Substitutions in an antibody Fv designed against an Aerococcus SseB domain protein

The target is an SseB protein N-terminal domain-containing protein from Aerococcus.

Target sequence, possibly a single domain of the protein: MLYFMERKGGLLMTKDIEAVIDRYKEEKTGANTLALLQAVQKSQFQVLLAKDQDGARAGEQERLITVKSPDALTYLAVFTPRGLEAVLADLGPLNTKDLAYADLAAMFMDEKDNPQLAGFMINNNTDHIKFTRELIQKIART

Starting Fv: VH: EVQLVESGGGLVQPGGSLRLSCAASEFPLKDYHMSWVRQAPGKGLEWVSVIWKDGSTYYADSVKGRFTISRDNSKNTLYLQMNSLRAEDTGVYYCARLQGRIFWYWGQGTLVTVSS VL: DIQMTQSPSSLSASVGDRVTITCQASQDIRRRLNWYQQKPGKAPKLLIFDTVLMLTGVPSRFSASGSGTDFTFTISSLQPEDIATYYCHQRSGLVMTFGQGTRLEIK

In silico complex, binder last:
């Protein structure tokens, strides 16, 4: 777990998840990987929501948008603020929902939960950061 | 529920004119890019025209100068005015709502037949 | 205008087969490509957008990949309900274009 609190005034400031992602992408050291894992656990992300045509006609609830990765596995697409801004600028407006890491992790704890999903992917349009079901479960045990 | 309902198709002679309508429900047309896509019998999809939400319009070369896309926001209806019709304009015409330049929602289509 | 070359134009395959359809753009469109499925007598339906995105509920046997000019759509294990015509569509320009379509049939 890596975060900073400002001592004067009572709190240390947590680092921006996007800066941690950038450092990890620049150099994938053990320290940068650990910083990424810790920062993600303290972050909120946004998911994209939509209905297909059949669901819209039936008045069904919106469904989550997913991404197929080169490894042939399907991930829930999640975004940081800059990733979301970029994707919405390109795709136009879509509905979003904020999910904390705890909410995302809960989706993958039971093997029967979301069996079609291998985990989530942060910023599939730029950074392609994968959190696999196995990694999420490992984090929860520690 | 989101619906797009096309109407105004029918039989028309070459050189004639026809106006298609697409009534939209459950969303305001002015907030979305809207498009017409056609399909000749037994053939593939051919994009025809788009009206962007800022009002700018674009056309496929095959219809440019003959077709005009428009909308009436007070009636929540998209139009395609088709003039100087040719036999190759025969097909099913679909109205579609775009989102992110993706044809997300489609109508049922209306058949236009151009024949003597 | 950006031209889309889709191949093959038709394909006959058995249930359980892996099916691959390709699209080539005449210029770089980044990842701005969509795939539509059209069953006989029906309007087209969006299946995959922005090359690799799909809604939950789209069967996992469907996938797509590519970037730039070369794009691939794959059905990993063909099912009888996958009989349809599939279209790629580029969304990079102000003028949008479809591939010619691929009619998929079961042997």
């Amino acid at each position: 777990m890596l975060y900073f609190m400002e001592r004067k005034g009572g709190l240390l400031m947590t680092k921006d998840i996007e800066a941690v992602i950038d450092r990890y992408k620049e150099e994938k050291t053990g320290a940068n990987t650990l910083a990424l894992l810790q920062a993600v656990q303290k972050s909120q992300f946004q998911v994209l929501l939509a209905k297909d045509q059949d669901g819209a006609r039936a008045g069904e609830q919106e469904r989550l948008i997913t991404v197929k990765s080169p490894d042939a596995l399907t991930y829930l697409a999640v975004f940081t603020p800059r990733g979301l801004e970029a994707v919405l600028a390109d795709l136009g407006p879509l509905n979003t929902k904020d999910l904390a890491y705890a909410d995302l992790a809960a989706m993958f704890m039971d093997e029967k939960d979301n069996p079609q999903l291998a985990g989530f992917m942060i910023n599939n349009n730029t950074d392609h950061i994968k959190f696999t079901r196995e990694l999420i479960q490992k984090i929860a045990r520690t | 529920e989101v619906q797009l309902v096309e109407s105004g198709g029918g039989l028309v002679q070459p050189g004639g004119s026809l106006r298609l309508s697409c009534a939209a429900s459950e969303f305001p047309l002015k907030d979305y890019h809207m498009s017409w896509v056609r399909q000749a019998p037994g053939k593939g999809l051919e994009w025809v025209s788009v009206i962007w939400k800022d009002g700018s319009t674009y056309y496929a070369d095959s219809v440019k100068g003959r077709f005009t896309i428009s909308r009436d926001n007070s009636k929540n209806t998209l139009y395609l005015q088709m003039n100087s019709l040719r036999a190759e304009d025969t097909g099913v015409y679909y109205c579609a709502r775009l989102q992110g330049r993706i044809f997300w929602y489609w109508g049922q289509g209306t058949l236009v037949t151009v024949s003597s | 205008d950006i031209q889309m070359t889709q191949s093959p134009s038709s394909l006959s395959a058995s249930v359980g087969d892996r099916v691959t359809i390709t699209c080539q753009a005449s210029q770089d469109i980044r990842r701005r490509l969509n795939w539509y499925q059209q069953k006989p007598g029906k309007a087209p339906k969006l299946l995959i957008f922005d090359t690799v995105l799909m809604l939950t509920g789209v069967p996992s046997r469907f996938s797509a990949s590519g970037s730039g000019t070369d794009f691939t759509f794959t059905i990993s294990s063909l099912q009888p309900e996958d009989i349809a015509t599939y279209y790629c569509h580029q969304r990079s320009g102000l003028v949008m274009t479809f591939g010619q379509g691929t009619r998929l049939e079961i042997k």

All structures and outcomes here are predictions of interface quality, and none has been tested by experiment.

Round 1 makes VH W104S (each chain is numbered sequentially, and residues without a VH or VL label belong to the target). The original tryptophan, in CDR-H3, rests against target Ala50. The variant comes out behind the starting design in the prediction, so the starting design remains the parent. Serine forms a main-chain hydrogen bond with Gln53 but gives up Ala50, and hydrogen bonds from other binder residues to Lys51, Lys68 and Pro93 disappear. A large ring here probably helps seat the surrounding loops.

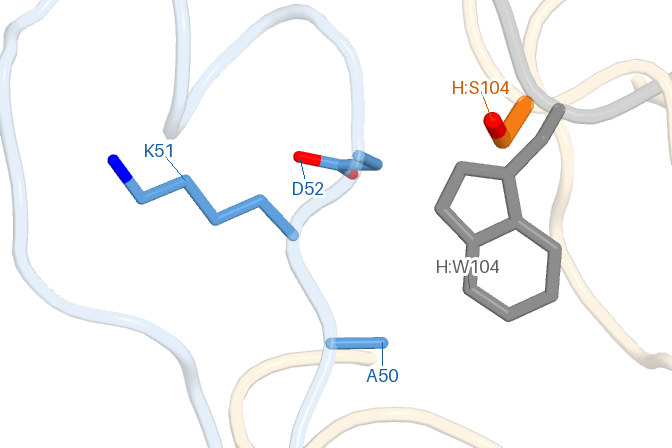
VH W104S, with the old side chain in gray, the new one in orange and target Ala50, Lys51 and Asp52 in blue. Dashes in these pictures mark polar contacts in a single prediction; the description keeps to bonds found in a majority of the models.

Round 2 combines VH Y105F in CDR-H3 with VL T56Q in CDR-L2. The tyrosine touches Gln53 and hydrogen-bonds to the Lys51 backbone, while the threonine bonds with Arg63 and Leu64. The pair comes out ahead in the prediction and becomes the parent. Phenylalanine, lacking the hydroxyl, lies across Asp52, Gln53 and Ala56. Glutamine keeps the bonds made through its main chain and also reaches Thr66. Broader packing may explain the gain, though neither substitution is tested alone.

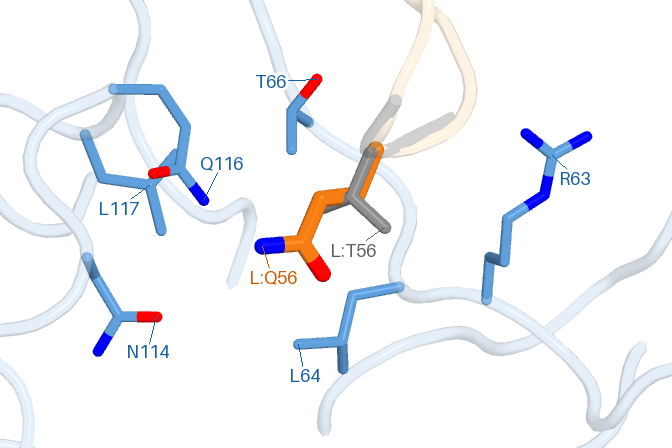
VL T56Q with target Arg63, Leu64, Thr66 and nearby residues.

Round 3 introduces VH G100S and VL L55K. The CDR-H3 glycine shares a backbone hydrogen bond with Leu91, and the CDR-L2 leucine sits among Ala50, Asp52 and Arg63. The prediction puts this variant far behind the parent. Serine engages Gly92 and Pro93 in place of Leu91, and lysine forms a salt bridge with Asp52. Confining a positive charge beside Arg63 may cost more than that bridge returns, or the loop may need the flexibility of glycine.

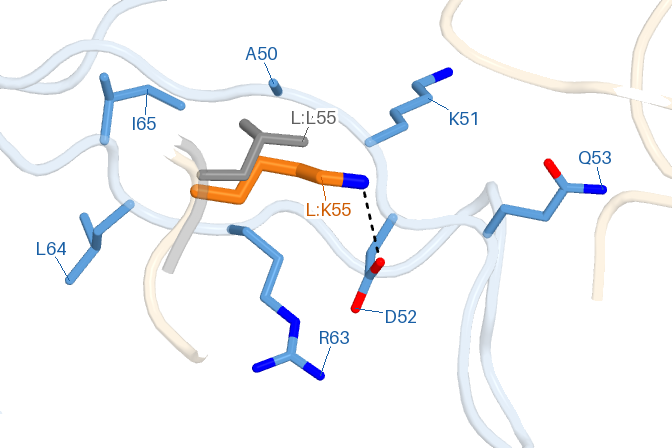
VL L55K among target residues including Ala50, Asp52 and Arg63.

Round 4 tests VH I102Y, at a CDR-H3 isoleucine that only grazes Leu91. It comes out behind in the prediction. The tyrosine and VL Leu53 both settle against Leu91, but VL Arg91 loses its salt bridge with Asp90. The larger ring may gain its contact by disturbing its neighbors.

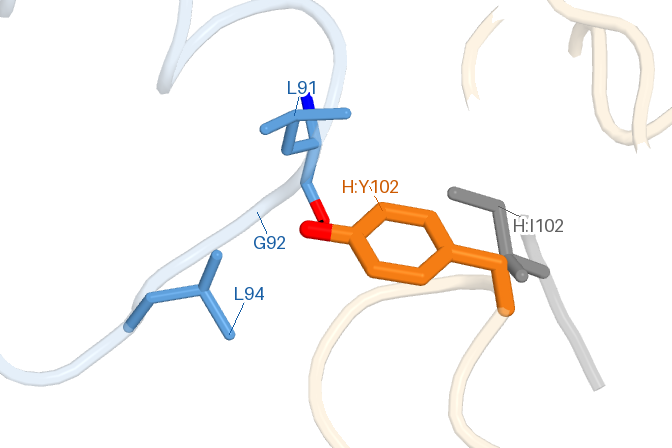
VH I102Y beside target Leu91, Gly92 and Leu94.

Round 5 pairs VH F105L with the framework substitution VL F49Y. In the parent, VH Phe105 covers Asp52, Gln53 and Ala56, and VL Phe49 leans on Ile65. The pair falls far behind in the prediction. The Fv cannot be placed reliably on the target, so there are no contacts to explain the result or to separate the substitutions.

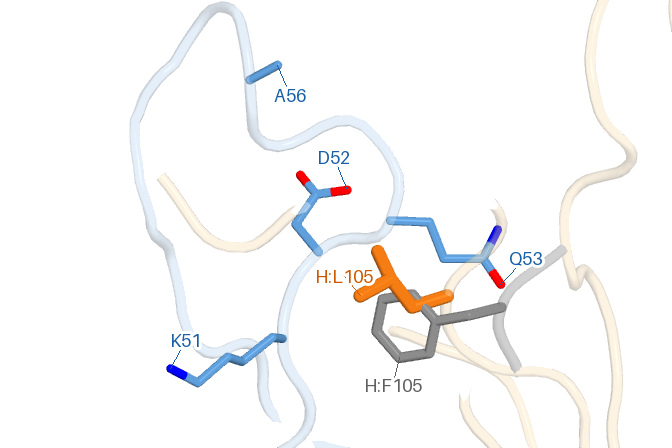
VH F105L with target Lys51, Asp52, Gln53 and Ala56.

Round 6 makes VL D50N in CDR-L2 and VL R91Y in CDR-L3. The aspartate touches Leu91 and lies near the like charge of Asp90, with which the arginine forms a salt bridge and a hydrogen bond. This variant comes out ahead in the prediction and is carried forward. Asparagine retains the Leu91 contact, tyrosine only brushes Asp90 and Leu91, and VH Arg101 gains a main-chain bond with Leu91. Relief of charge repulsion plausibly outweighs the lost salt bridge, but the credit cannot be divided.

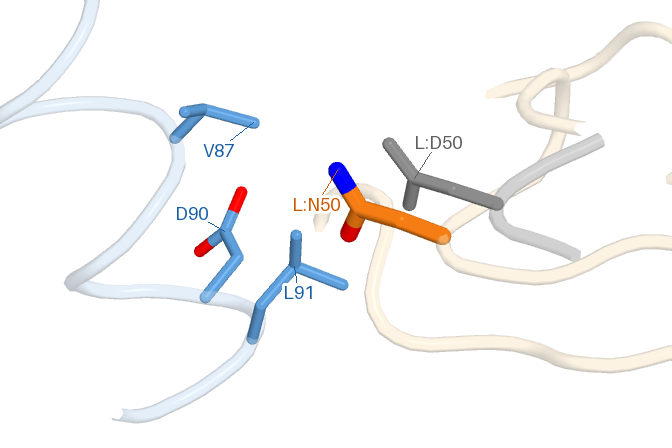
VL D50N near target Val87, Asp90 and Leu91.

Round 7 combines VH G100Q and VL L55E. The glycine now lies just within reach of Leu91, Gly92 and Pro93, and the leucine still meets Ala50, Asp52 and Arg63. In the prediction, the variant ends far behind. Glutamine bonds to the Pro93 backbone and glutamate pairs with Arg63, while the bond between VH Arg101 and Leu91 is lost. Both charges have now fared poorly at VL position 55 despite forming salt bridges, although each came with replacement of the glycine.

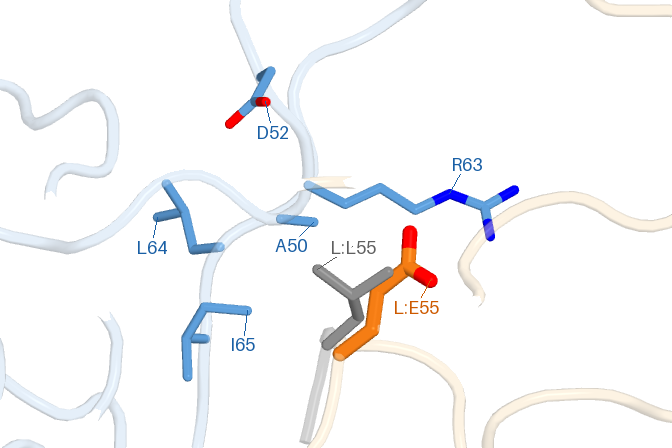
VL L55E with target Ala50, Asp52, Arg63, Leu64 and Ile65.

Round 8 alters CDR-H3 with VH Q99T and VH F105Y. The glutamine contacts Leu94, and the phenylalanine spans Asp52, Gln53 and Ala56. Together they come out far behind in the prediction. Threonine keeps Leu94, but tyrosine touches only Gln53, and the backbone of VH Trp106 loses its bond to that residue. The added hydroxyl may keep the ring from lying as broadly on the target.

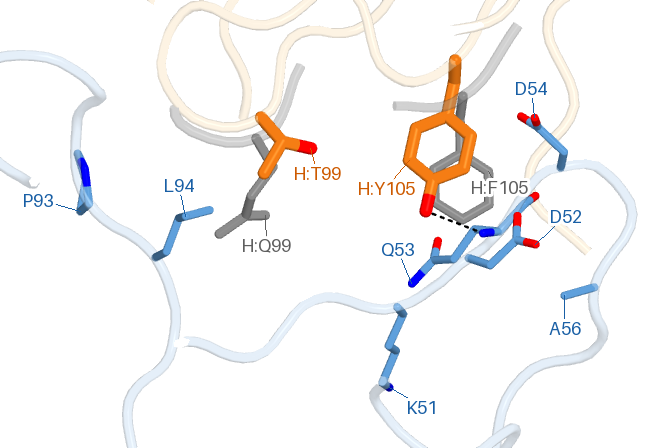
VH Q99T and VH F105Y with target residues including Asp52, Gln53, Ala56 and Leu94.

Round 9 tests VH Q99T alone, again replacing the glutamine beside Leu94. The prediction places it behind the parent. Leu94 stays in contact, but the bond from VH Trp106 to Gln53 again breaks as new bonds form to Lys51 and Gln53. The short, branched threonine may shift the loop. Since the previous round lost more, the tyrosine probably added a penalty of its own.

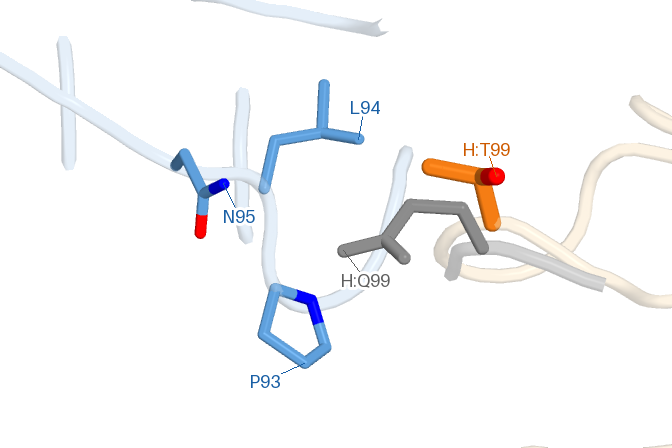
VH Q99T beside target Pro93, Leu94 and Asn95.

Round 10 makes VL L55F at the leucine bordered by Ala50, Asp52 and Arg63. It comes out far behind in the prediction. The ring meets Ala50 and Ile65 but leaves Asp52 and Arg63. VH Phe105 also loses Asp52, and VL Gln56 loses Thr66. Hydrophobicity alone seems insufficient at a site that apparently suits the size and shape of leucine.

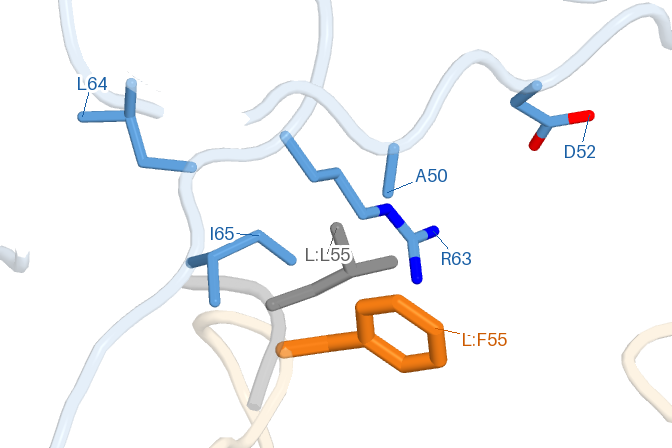
VL L55F among target Ala50, Asp52, Arg63, Leu64 and Ile65.

Round 11 introduces VH W104F, where the tryptophan now touches Ala50 and Asp52. The variant moves ahead in the prediction and becomes the parent. Phenylalanine keeps Ala50, VH Gly100 gains a backbone bond with Pro93, and VH Arg101 and VH Ile102 close in on Leu91. Taken with the earlier serine, this suggests that a ring is useful here and that a smaller one lets CDR-H3 settle better.

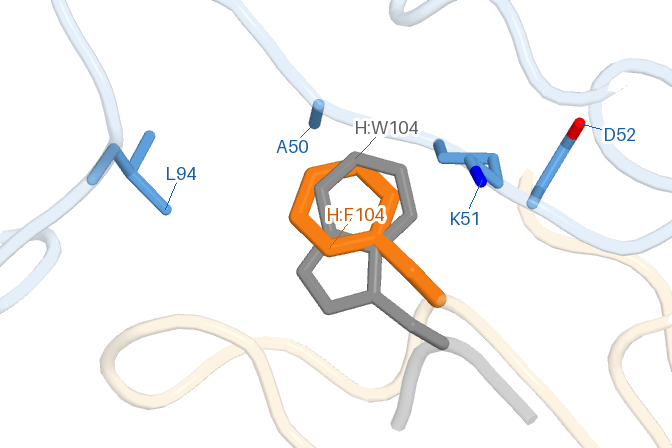
VH W104F with target Ala50, Lys51, Asp52 and Leu94.

Round 12 pairs VH Q99S with VL N50D. In this parent the glutamine hydrogen-bonds to the Lys51 backbone, and the asparagine rests on Leu91. The pair lands behind in the prediction. Serine loses the Lys51 bond and makes only glancing contacts, while aspartate restores a negative charge near Asp90. Either change could account for the decline.

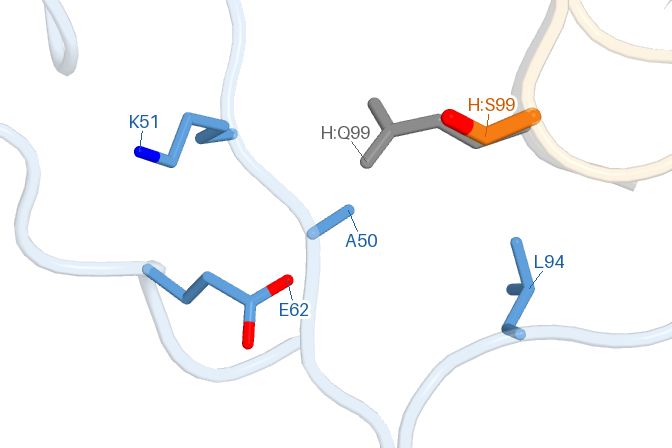
VH Q99S near target Ala50, Lys51, Glu62 and Leu94.

Round 13 replaces the same Lys51-bonded glutamine through VH Q99Y. This variant comes out behind in the prediction. Tyrosine bonds to the backbones of Leu49 and Asn95 and lies against Leu49, Ala50 and Leu94. However, VH Gly100 loses its bond with Pro93, VH Phe105 leaves Ala56, and VL Leu53 leaves Val67. With smaller and larger replacements both trailing, glutamine appears to fit the loop best.

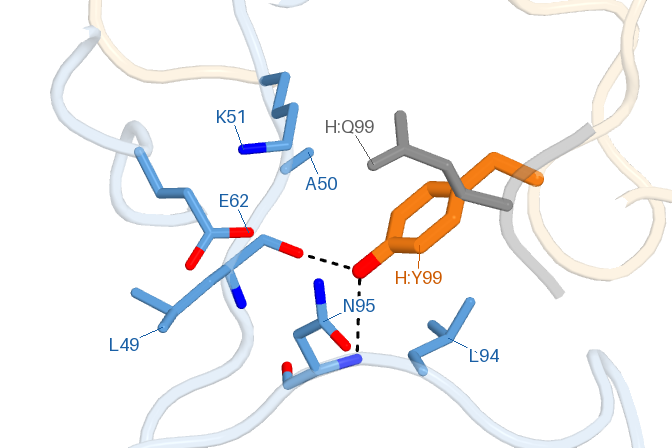
VH Q99Y with target residues including Leu49, Ala50, Leu94 and Asn95.

Round 14 tests VL L55H, at the leucine contacting Ala50, Asp52 and Arg63. The prediction leaves it far behind. Histidine holds only Arg63, VL Gln56 loses its bond to that residue, and VH Phe105 parts from Asp52 and Ala56. As with phenylalanine, a flat ring here seems to unsettle both chains.

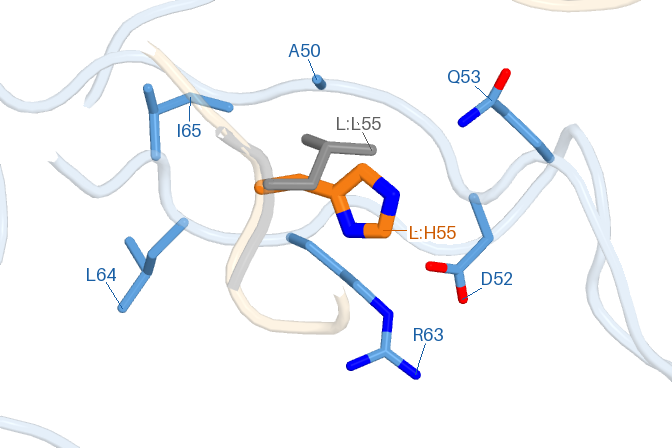
VL L55H amid target residues including Ala50, Asp52 and Arg63.

Round 15 combines VL F49L and VL Y91F. The phenylalanine bridges Ile65 and Leu91, and the tyrosine skims Asp90 and Leu91. The result is behind the parent in the prediction. Leucine keeps the same partners and VL Phe91 sits closer to Asp90 and Leu91, but VH Gly100 loses its bond with Pro93. These contacts do not clearly explain the outcome.

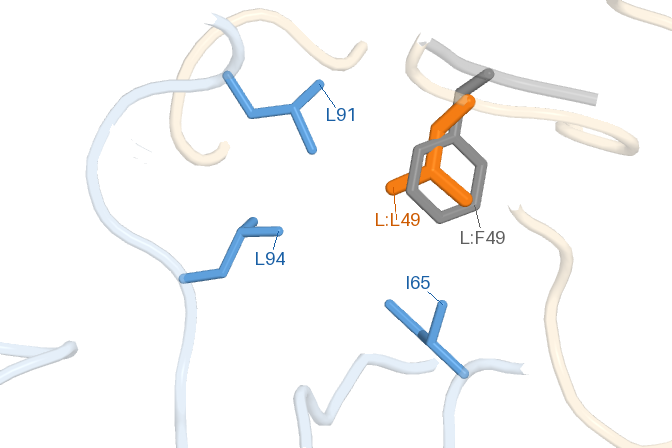
VL F49L beside target Ile65, Leu91 and Leu94.

Round 16 makes VL R32K and VL Y91V. The CDR-L1 arginine forms a salt bridge with Asp90 and bonds to the Ala89 backbone, while the tyrosine lightly meets Asp90 and Leu91. The variant comes out behind in the prediction. Lysine still touches Asp90 but makes neither polar interaction, and valine scarcely reaches Leu91. New hydrogen bonds elsewhere to Asp90 and Pro93 may not make up for the arginine's guanidinium group, though the valine could also contribute.

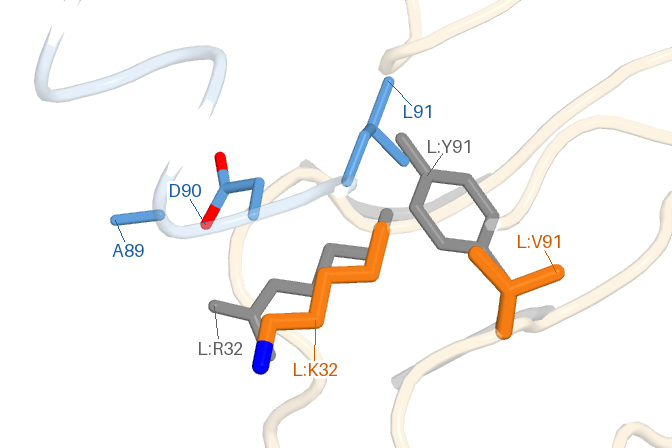
VL R32K and VL Y91V with target Ala89, Asp90 and Leu91.

The best design is that of round 11, which carries VH W104F, VH Y105F, VL D50N, VL T56Q and VL R91Y. It comes out far ahead of the starting design in the prediction, with a confidently modelled interface.

Final Fv: VH: EVQLVESGGGLVQPGGSLRLSCAASEFPLKDYHMSWVRQAPGKGLEWVSVIWKDGSTYYADSVKGRFTISRDNSKNTLYLQMNSLRAEDTGVYYCARLQGRIFFFWGQGTLVTVSS VL: DIQMTQSPSSLSASVGDRVTITCQASQDIRRRLNWYQQKPGKAPKLLIFNTVLMLQGVPSRFSASGSGTDFTFTISSLQPEDIATYYCHQYSGLVMTFGQGTRLEIK

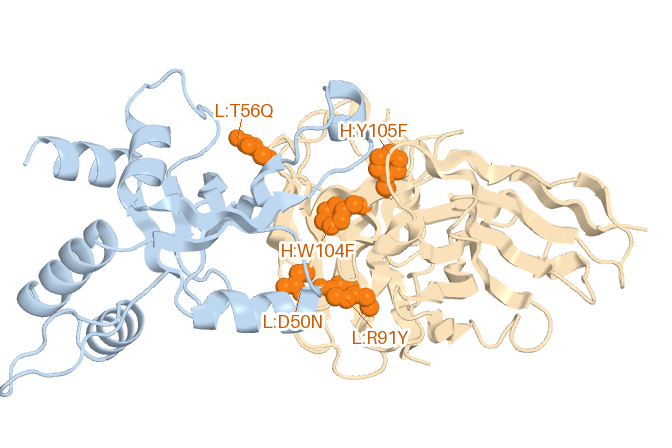
The final complex, with the target in pale blue, the Fv in pale orange and the substituted side chains as orange spheres.

The predictions favor a binder that lays CDR-L2 along the target strand from Arg63 to Lys68. VL Met54 and VL Gln56 supply main-chain hydrogen bonds, and the nonpolar VL Phe49, VL Val52 and VL Leu53 cover Ile65 and Val67. Leucine is preferred at VL position 55, where every variant with a charged or aromatic replacement falls far behind.

In CDR-H3, the predictions favor phenylalanines at VH positions 104 and 105, facing the stretch from Ala50 to Ala56, and glutamine at VH position 99. VH Gly100 and VH Arg101 bond through their backbones to Pro93 and Leu91, with VH Ile102 preferred over a bulkier tyrosine beside Leu91. Around Asp90, the favored arrangement has salt bridges from VL Arg30 and VL Arg32, with neutral VL Asn50 and VL Tyr91 nearby, although the evidence there comes from paired substitutions. The predictions argue against an acidic side chain next to Asp90, a small polar one at VH position 104, and new contacts gained at the expense of the surrounding packing and backbone bonds.